The target is an AraC-type arabinose-binding/dimerisation domain-containing protein from Acidobacteriota, possibly just one domain of it: MRSAAQSPFKVTHGAWGGLRPTELGERIQLRHLRGGASQACWLTMGAGSKVSTPGVAAECIVTVIEGRLTCLVLGNELQLLPTHHALIPPHVPFLLRAAGRTSATVLLHCSSTLPEWPELQAE

The starting binder is a nanobody, numbered sequentially along its chain: QVQLQESGGGLVQAGGSLRLSCAASGILGIVDYMAWYRQTPGKQRERIAIINKFGKATYVDSVKGRFTISRDDAKNTMYLQMNSLIPEDTAVYYCNLTREYGNKLYQFWGRGTQVTVSS

Here is the predicted structure of the unmutated complex.
Amino acid sequence: MRSAAQSPFKVTHGAWGGLRPTELGERIQLRHLRGGASQACWLTMGAGSKVSTPGVAAECIVTVIEGRLTCLVLGNELQLLPTHHALIPPHVPFLLRAAGRTSATVLLHCSSTLPEWPELQAE
Amino acid sequence: QVQLQESGGGLVQAGGSLRLSCAASGILGIVDYMAWYRQTPGKQRERIAIINKFGKATYVDSVKGRFTISRDDAKNTMYLQMNSLIPEDTAVYYCNLTREYGNKLYQFWGRGTQVTVSS
Repeated sequence: MRSAAQSPFKVTHGAWGGLRPTELGERIQLRHLRGGASQACWLTMGAGSKVSTPGVAAECIVTVIEGRLTCLVLGNELQLLPTHHALIPPHVPFLLRAAGRTSATVLLHCSSTLPEWPELQAE
Repeated sequence: QVQLQESGGGLVQAGGSLRLSCAASGILGIVDYMAWYRQTPGKQRERIAIINKFGKATYVDSVKGRFTISRDDAKNTMYLQMNSLIPEDTAVYYCNLTREYGNKLYQFWGRGTQVTVSS
């Protein structure tokens, strides 16, 4: 059955778990959602794992979904819990570590006119 | 104390090639990222090439296929091979290193080297 809707706008939806994961190191999975002007990455980080980037060409929002996250940025060591966030300026390097003995789930979002993914390196 | 020494810049005719080098001293072990940036007057500094410690390189579209970044971890040196140069490549080129050490993340910059591409 066809929709009668003629809207020029479209909505894409789904669950993060339905997106194809990419392995990043031994204990990190990356799921990528890319729009025309924004990108988001869903990181599932095993306990003690870490990932770093020299920064991206856009502001980056780090949001903790589950677990405890240590974020190293601009000489600071931030301890982030679920619902906590960090807004990171363009071109600023940062490192994320699943803190303690538990895994962490992290949402990275870059709102930018430059649709380049964060360059992530796992240990 | 970490020091970065850039070399290889200069004047070259369009269509020519240059190889930039960035030697780092005062660093023990392997750096996480090595990158080249460039800046023209009145514009923001732009990262054009980056290579991680596993050798994976990424480039902006304007230089892809013409420039190649590489690293020599034994010498703590990175290189930018610049082929098929055009006048739009004229800029000050900066090397940049990113290193995690002691549960902290550090970034180091070179002083820059001028590349001028004439018609």

The site spans the target's Lys50 to Gly55, His91 to Arg97 and Trp117 to Glu123, with Leu72 to Glu77 alongside. All structures and binding changes here are computed, and none is confirmed by measurement. Every replacement is in the nanobody, and the starting design is the current lead as we begin.

Is complex formation favoured or disfavoured by p.Tyr33Leu/p.Asn103Ser/p.Leu105Arg? Tyr33, in CDR1, rests on the target's Ser52, Thr53, Pro54 and Gln121 and hydrogen-bonds to the backbone of Ser52, Glu119 and Gln121. In CDR3, Asn103 grazes the target's Leu72, Glu77 and Arg97, and Leu105 lies against its Pro93 and Phe94. Disfavoured, the prediction says. No reliable pose emerges. Arginine may suit that nonpolar patch poorly, but the replacements cannot be judged separately.

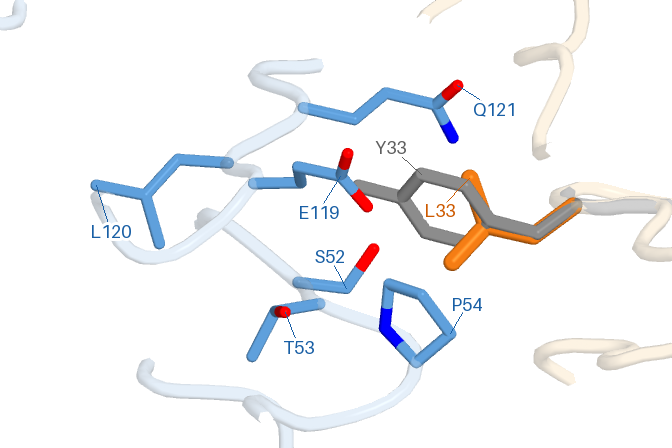
The p.Tyr33Leu replacement, overlaid on the earlier pose near target Ser52, Pro54 and Gln121, with the old side chain gray, the new orange and the target blue. Dashes in these pictures mark polar contacts in a single prediction; the description keeps to bonds found in a majority of the models.

Is binding impaired by p.Asn52Tyr/p.Phe54Thr/p.Glu100Val? In CDR2, Asn52 brushes the target's Gln121 and Phe54 leans on it. Glu100, in CDR3, forms a salt bridge with the target's Lys50 and touches its Leu95. Yes, predicted binding is impaired. The placement becomes uncertain. Valine cannot pair with lysine and threonine offers less surface than phenylalanine, so either could contribute.

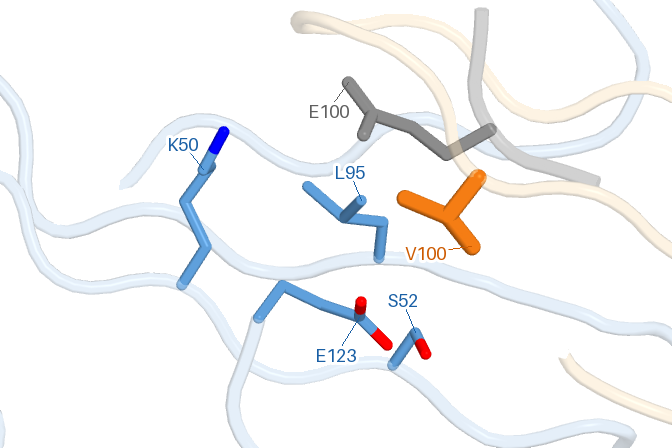
The p.Glu100Val replacement beside target Lys50 and Leu95.

Is p.Tyr33Thr likely to be harmful to binding? It exchanges only the ring that covers the target's Ser52 to Pro54 and bonds to its backbone. Yes, likely harmful in the model. No convincing complex forms, perhaps because threonine is too short to cover that surface.

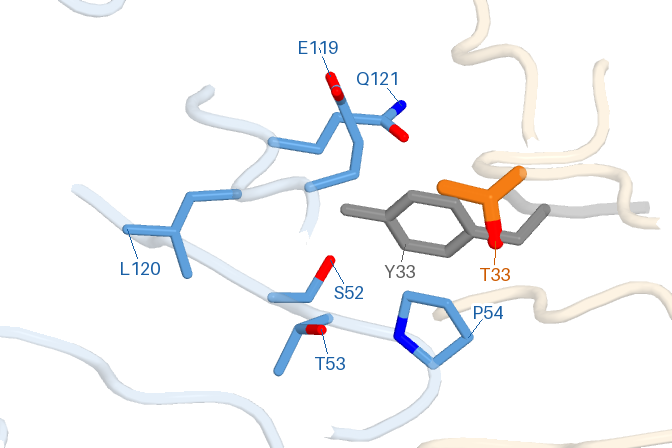
The p.Tyr33Thr replacement beside target Ser52, Thr53 and Pro54.

Is the complex favoured or disfavoured by p.Tyr33Lys/p.Thr98Ser/p.Glu100Thr? Along with the tyrosine and the partner of target Lys50, this trial changes CDR3's Thr98, which touches the target's Pro54 and Pro93. Disfavoured, by computation. The nanobody finds no dependable position. Burying a charge, trimming a methyl group and losing a salt bridge are all plausible costs.

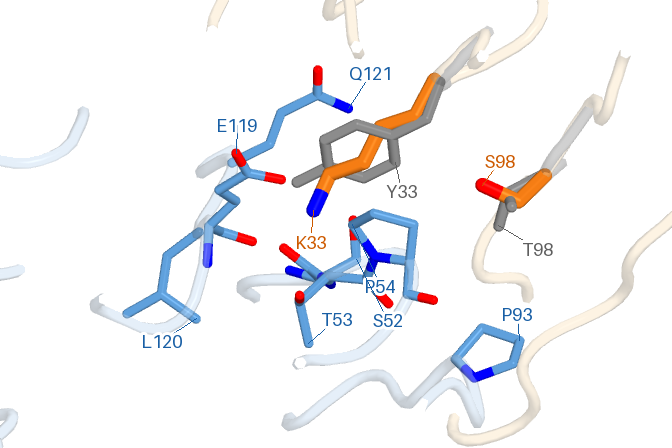
The p.Tyr33Lys/p.Thr98Ser replacements, overlaid on the earlier pose near target Pro54 and Pro93.

Is binding impaired by p.Asp32Arg/p.Tyr33Asn? Asp32, the tyrosine's CDR1 neighbour, hydrogen-bonds to the target's Gln121 but sits near the like charge of its Glu123. Yes, modelled binding is impaired. The pose is unresolved, so any benefit from reversing the charge stays hidden.

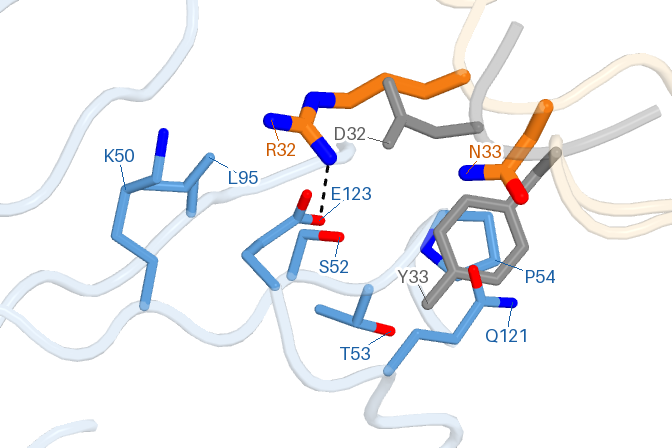
The p.Asp32Arg/p.Tyr33Asn replacements near target Pro54, Gln121 and Glu123.

Is p.Tyr33Asn/p.Gln107Glu likely to harm binding? Here the tyrosine goes together with CDR3's Gln107, which lies on the target's Pro93. Yes, harm is predicted. There is no trustworthy pose to inspect, though both a small amide and an acid seem poor covers for proline rings.

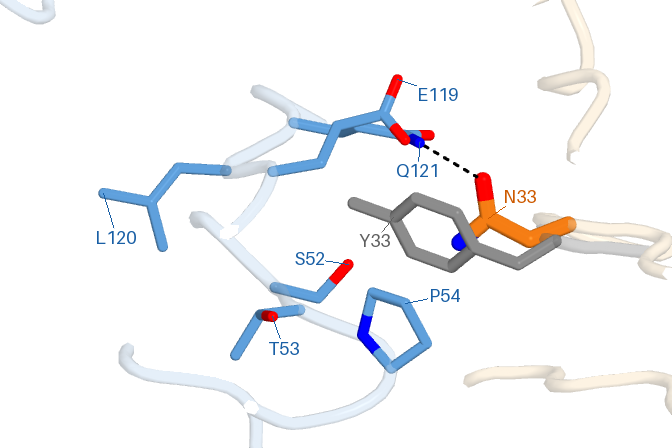
The p.Tyr33Asn replacement beside target Ser52, Pro54 and Glu119.

Is complex formation favoured or disfavoured by p.Tyr33Asn/p.Phe54Asn? Both original rings press on the target's Gln121. Disfavoured in the calculation. Again the docking is uncertain. Asn33 is common to these setbacks, which makes it a suspect, although it never appears alone.

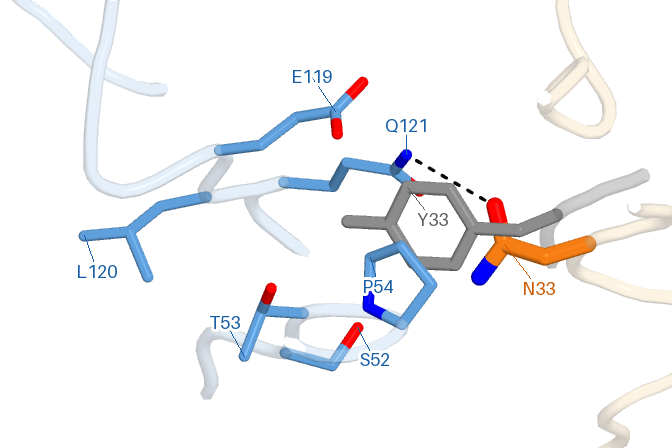
The p.Tyr33Asn replacement near target Thr53, Pro54 and Gln121.

Is binding impaired by p.Tyr33Gln/p.Ile50Pro/p.Phe54Tyr? Those same rings change, along with CDR2's Ile50, which meets the target's Pro54. Yes, it is expected to weaken. No clear arrangement results. Glutamine is another polar residue at 33, and proline may distort the nanobody's strand.

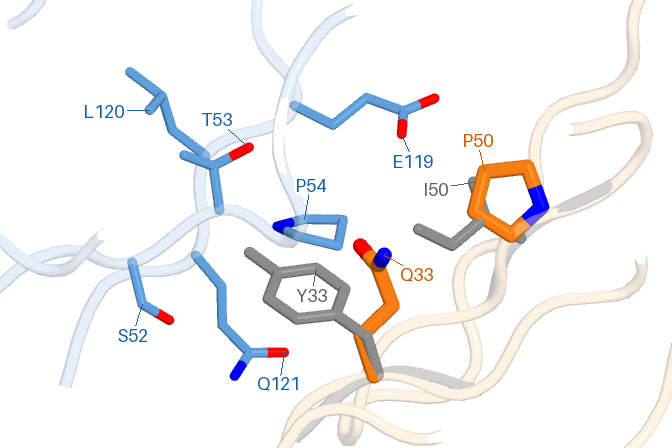
The p.Tyr33Gln/p.Ile50Pro replacements, overlaid on the earlier pose near target Pro54 and Glu119.

Is p.Tyr33Leu by itself likely to be harmful? At stake are the tyrosine's packing and its hydrogen bonds to the target backbone. No, it is predicted to be beneficial, and this becomes the current lead. Leu33 keeps the packing on the target's Ser52, Thr53 and Pro54 without those bonds, while the binder's Gln107 gains a hydrogen bond to the Pro54 backbone. Sufficient nonpolar cover apparently matters more than the hydroxyl. The first trial's setback therefore points to its changes at 103 or 105.

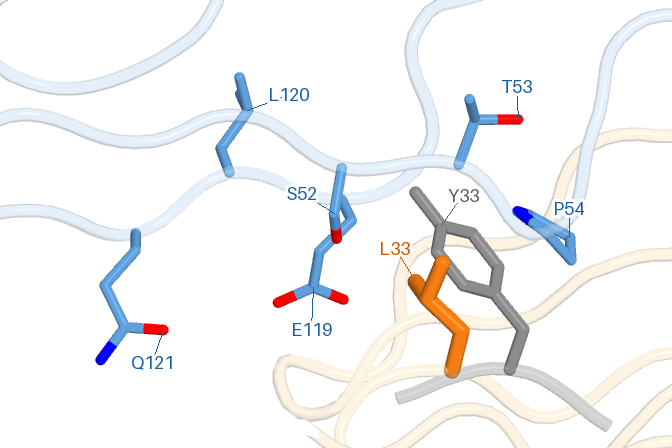
The p.Tyr33Leu replacement beside target Ser52, Thr53 and Pro54.

Is the complex favoured or disfavoured by p.Leu33Asn/p.Asn103Ser? In the current lead, Leu33 covers the target's Ser52 to Pro54, and Asn103 now hydrogen-bonds to its Glu77 and Arg97. Strongly disfavoured, according to the model. No credible pose remains. Asparagine is close to leucine in size but polar, and serine may fall short of those charged partners.

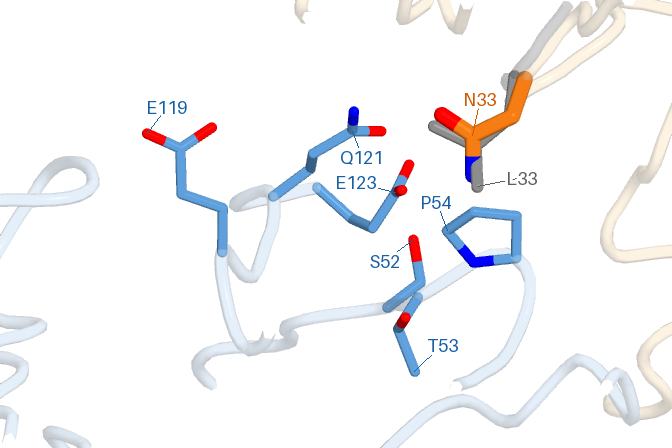
The p.Leu33Asn replacement beside target Ser52, Thr53 and Pro54.

Is binding impaired by p.Thr58Tyr? In the current lead, this CDR2 threonine only skims the target's Glu116. Yes, predicted binding is severely impaired. The complex loses its defined pose, and so faint an original contact does not explain why.

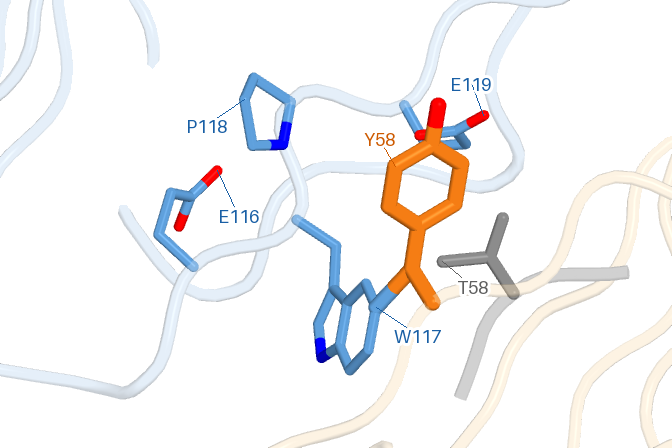
The p.Thr58Tyr replacement near target Glu116, Pro118 and Glu119.

Is p.Asn103Asp likely to be harmful? The amide hydrogen-bonds to both Glu77 and Arg97 of the target. Yes, likely very harmful, as computed. No firm placement is found. Aspartate could suit the arginine, but it cannot donate a hydrogen bond and would probably repel the glutamate.

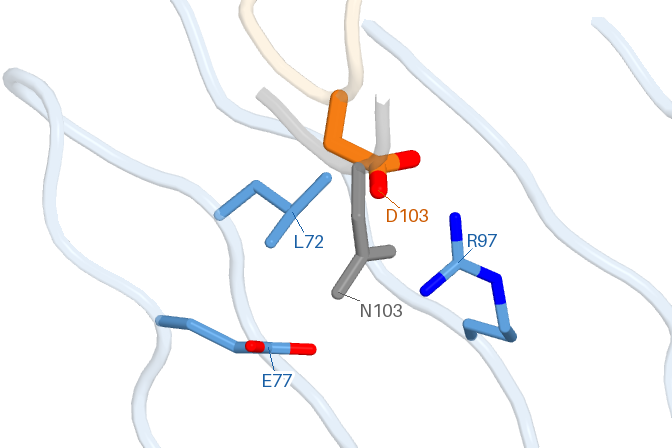
The p.Asn103Asp replacement beside target Leu72, Glu77 and Arg97.

Is complex formation favoured or disfavoured by p.Leu33Phe/p.Ile50Leu/p.Ala57Leu? Leu33 and Ile50 share the target's Pro54, while CDR2's Ala57 has no lasting target contact. Favoured in the prediction, so all three replacements enter the current lead. Phe33 keeps leucine's contacts and reaches the target's Gln121, Leu50 extends to its Glu119, and Leu57 still makes no steady contact. The binder's Tyr37 and Arg45 engage target His91 and its Asn52 settles against Gln121, though its Gln107 loses the bond to Pro54. Broader nonpolar packing is a plausible reason, but no replacement can claim sole credit.

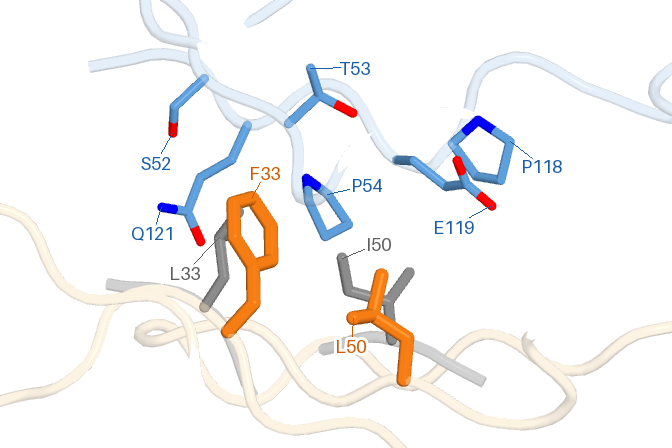
The p.Leu33Phe/p.Ile50Leu replacements near target Pro54, Glu119 and Gln121.

Is binding impaired by p.Thr58His/p.Gln107Arg? Thr58 has only its glancing contact with the target's Glu116. Gln107 lies on target Pro93 and now hydrogen-bonds to the His91 backbone. Not at all; predicted binding is greatly enhanced, and the pair joins the current lead. His58 rests on the target's Pro118 and Glu119 and hydrogen-bonds to the latter. Arg107 retains glutamine's contacts and adds target Leu74.

Elsewhere, the binder's Asp32 bonds to Gln121, its Asn52 bonds to the Pro118 backbone and its Phe33 reaches Glu119. Framework contacts from Tyr37 and Arg45 to target His91, and from Arg47 to Pro54, disappear. Histidine may fit where the larger tyrosine did not, and arginine's reach may help, but their shares are unknown.

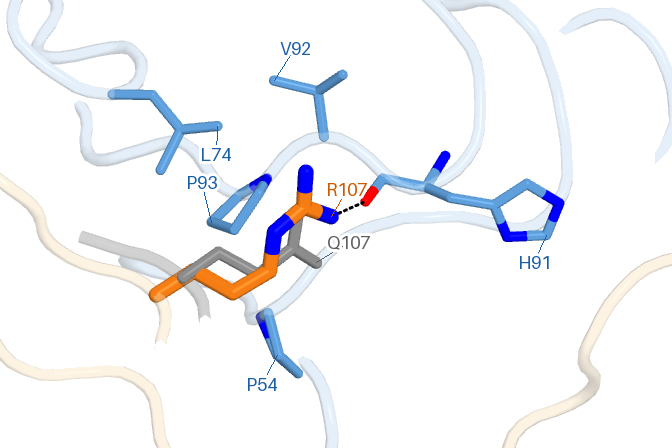
The p.Gln107Arg replacement beside target Leu74, His91 and Pro93.

Is p.Leu28Thr/p.Asp32Gln likely to be harmful? Leu28, in CDR1, has no persistent contact with the target, while Asp32 bonds to target Gln121 close to the negative Glu123. Yes, the model rates it very harmful. Thr28 stays out of steady contact, and Gln32 bonds to Glu123 instead. The binder's Arg47 regains Pro54 but loses its salt bridge to Glu119, its Phe33 also leaves Glu119, and its Asn52 trades the Pro118 backbone for Gln121. A looser hold around the target's Glu119 may outweigh relief of the repulsion, and either replacement could be responsible.

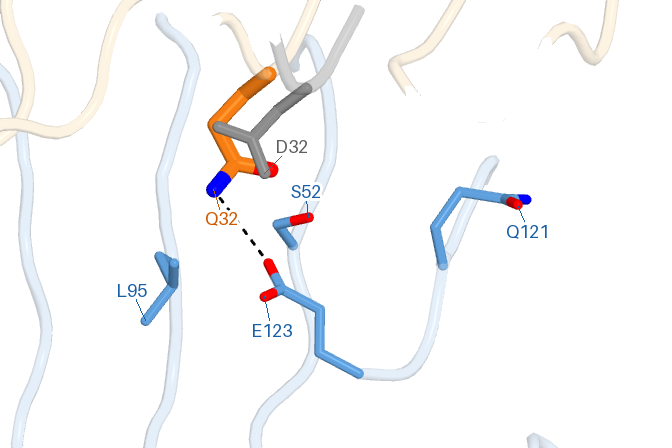
The p.Asp32Gln replacement near target Gln121 and Glu123.

The best design overall carries p.Tyr33Phe/p.Ile50Leu/p.Ala57Leu/p.Thr58His/p.Gln107Arg, with a confidently modelled interface and far better predicted binding than the start: QVQLQESGGGLVQAGGSLRLSCAASGILGIVDFMAWYRQTPGKQRERIALINKFGKLHYVDSVKGRFTISRDDAKNTMYLQMNSLIPEDTAVYYCNLTREYGNKLYRFWGRGTQVTVSS

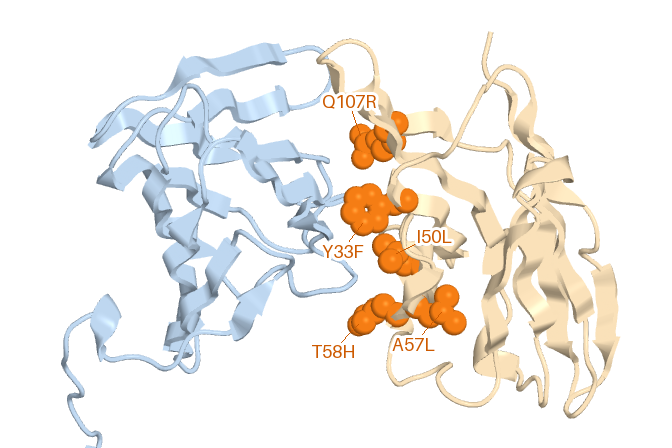
The final complex, with the target pale blue, the binder pale orange and side chains that differ from the start as orange spheres.

So what does this target want? The predictions favour leucine or phenylalanine at binder position 33, with Leu50 beside it, covering the target's Ser52 to Pro54. Around the target's Pro118 to Glu123, the favoured design offers His58 and Asn52 for hydrogen bonds, Arg47 and Lys53 for salt bridges, and Phe54 for packing. Across the site, its Glu100 pairs with target Lys50 and Arg97, while its Leu105 and long Arg107 cover target Pro93 and nearby nonpolar residues.

The predictions argue against threonine at binder position 33, tyrosine at 58 and aspartate at 103, where the neutral amide is preferred. With less certainty, because other replacements came along, they also discourage polar or charged residues in place of the ring at 33, and giving up the binder's Asp32, Glu100 or Leu105.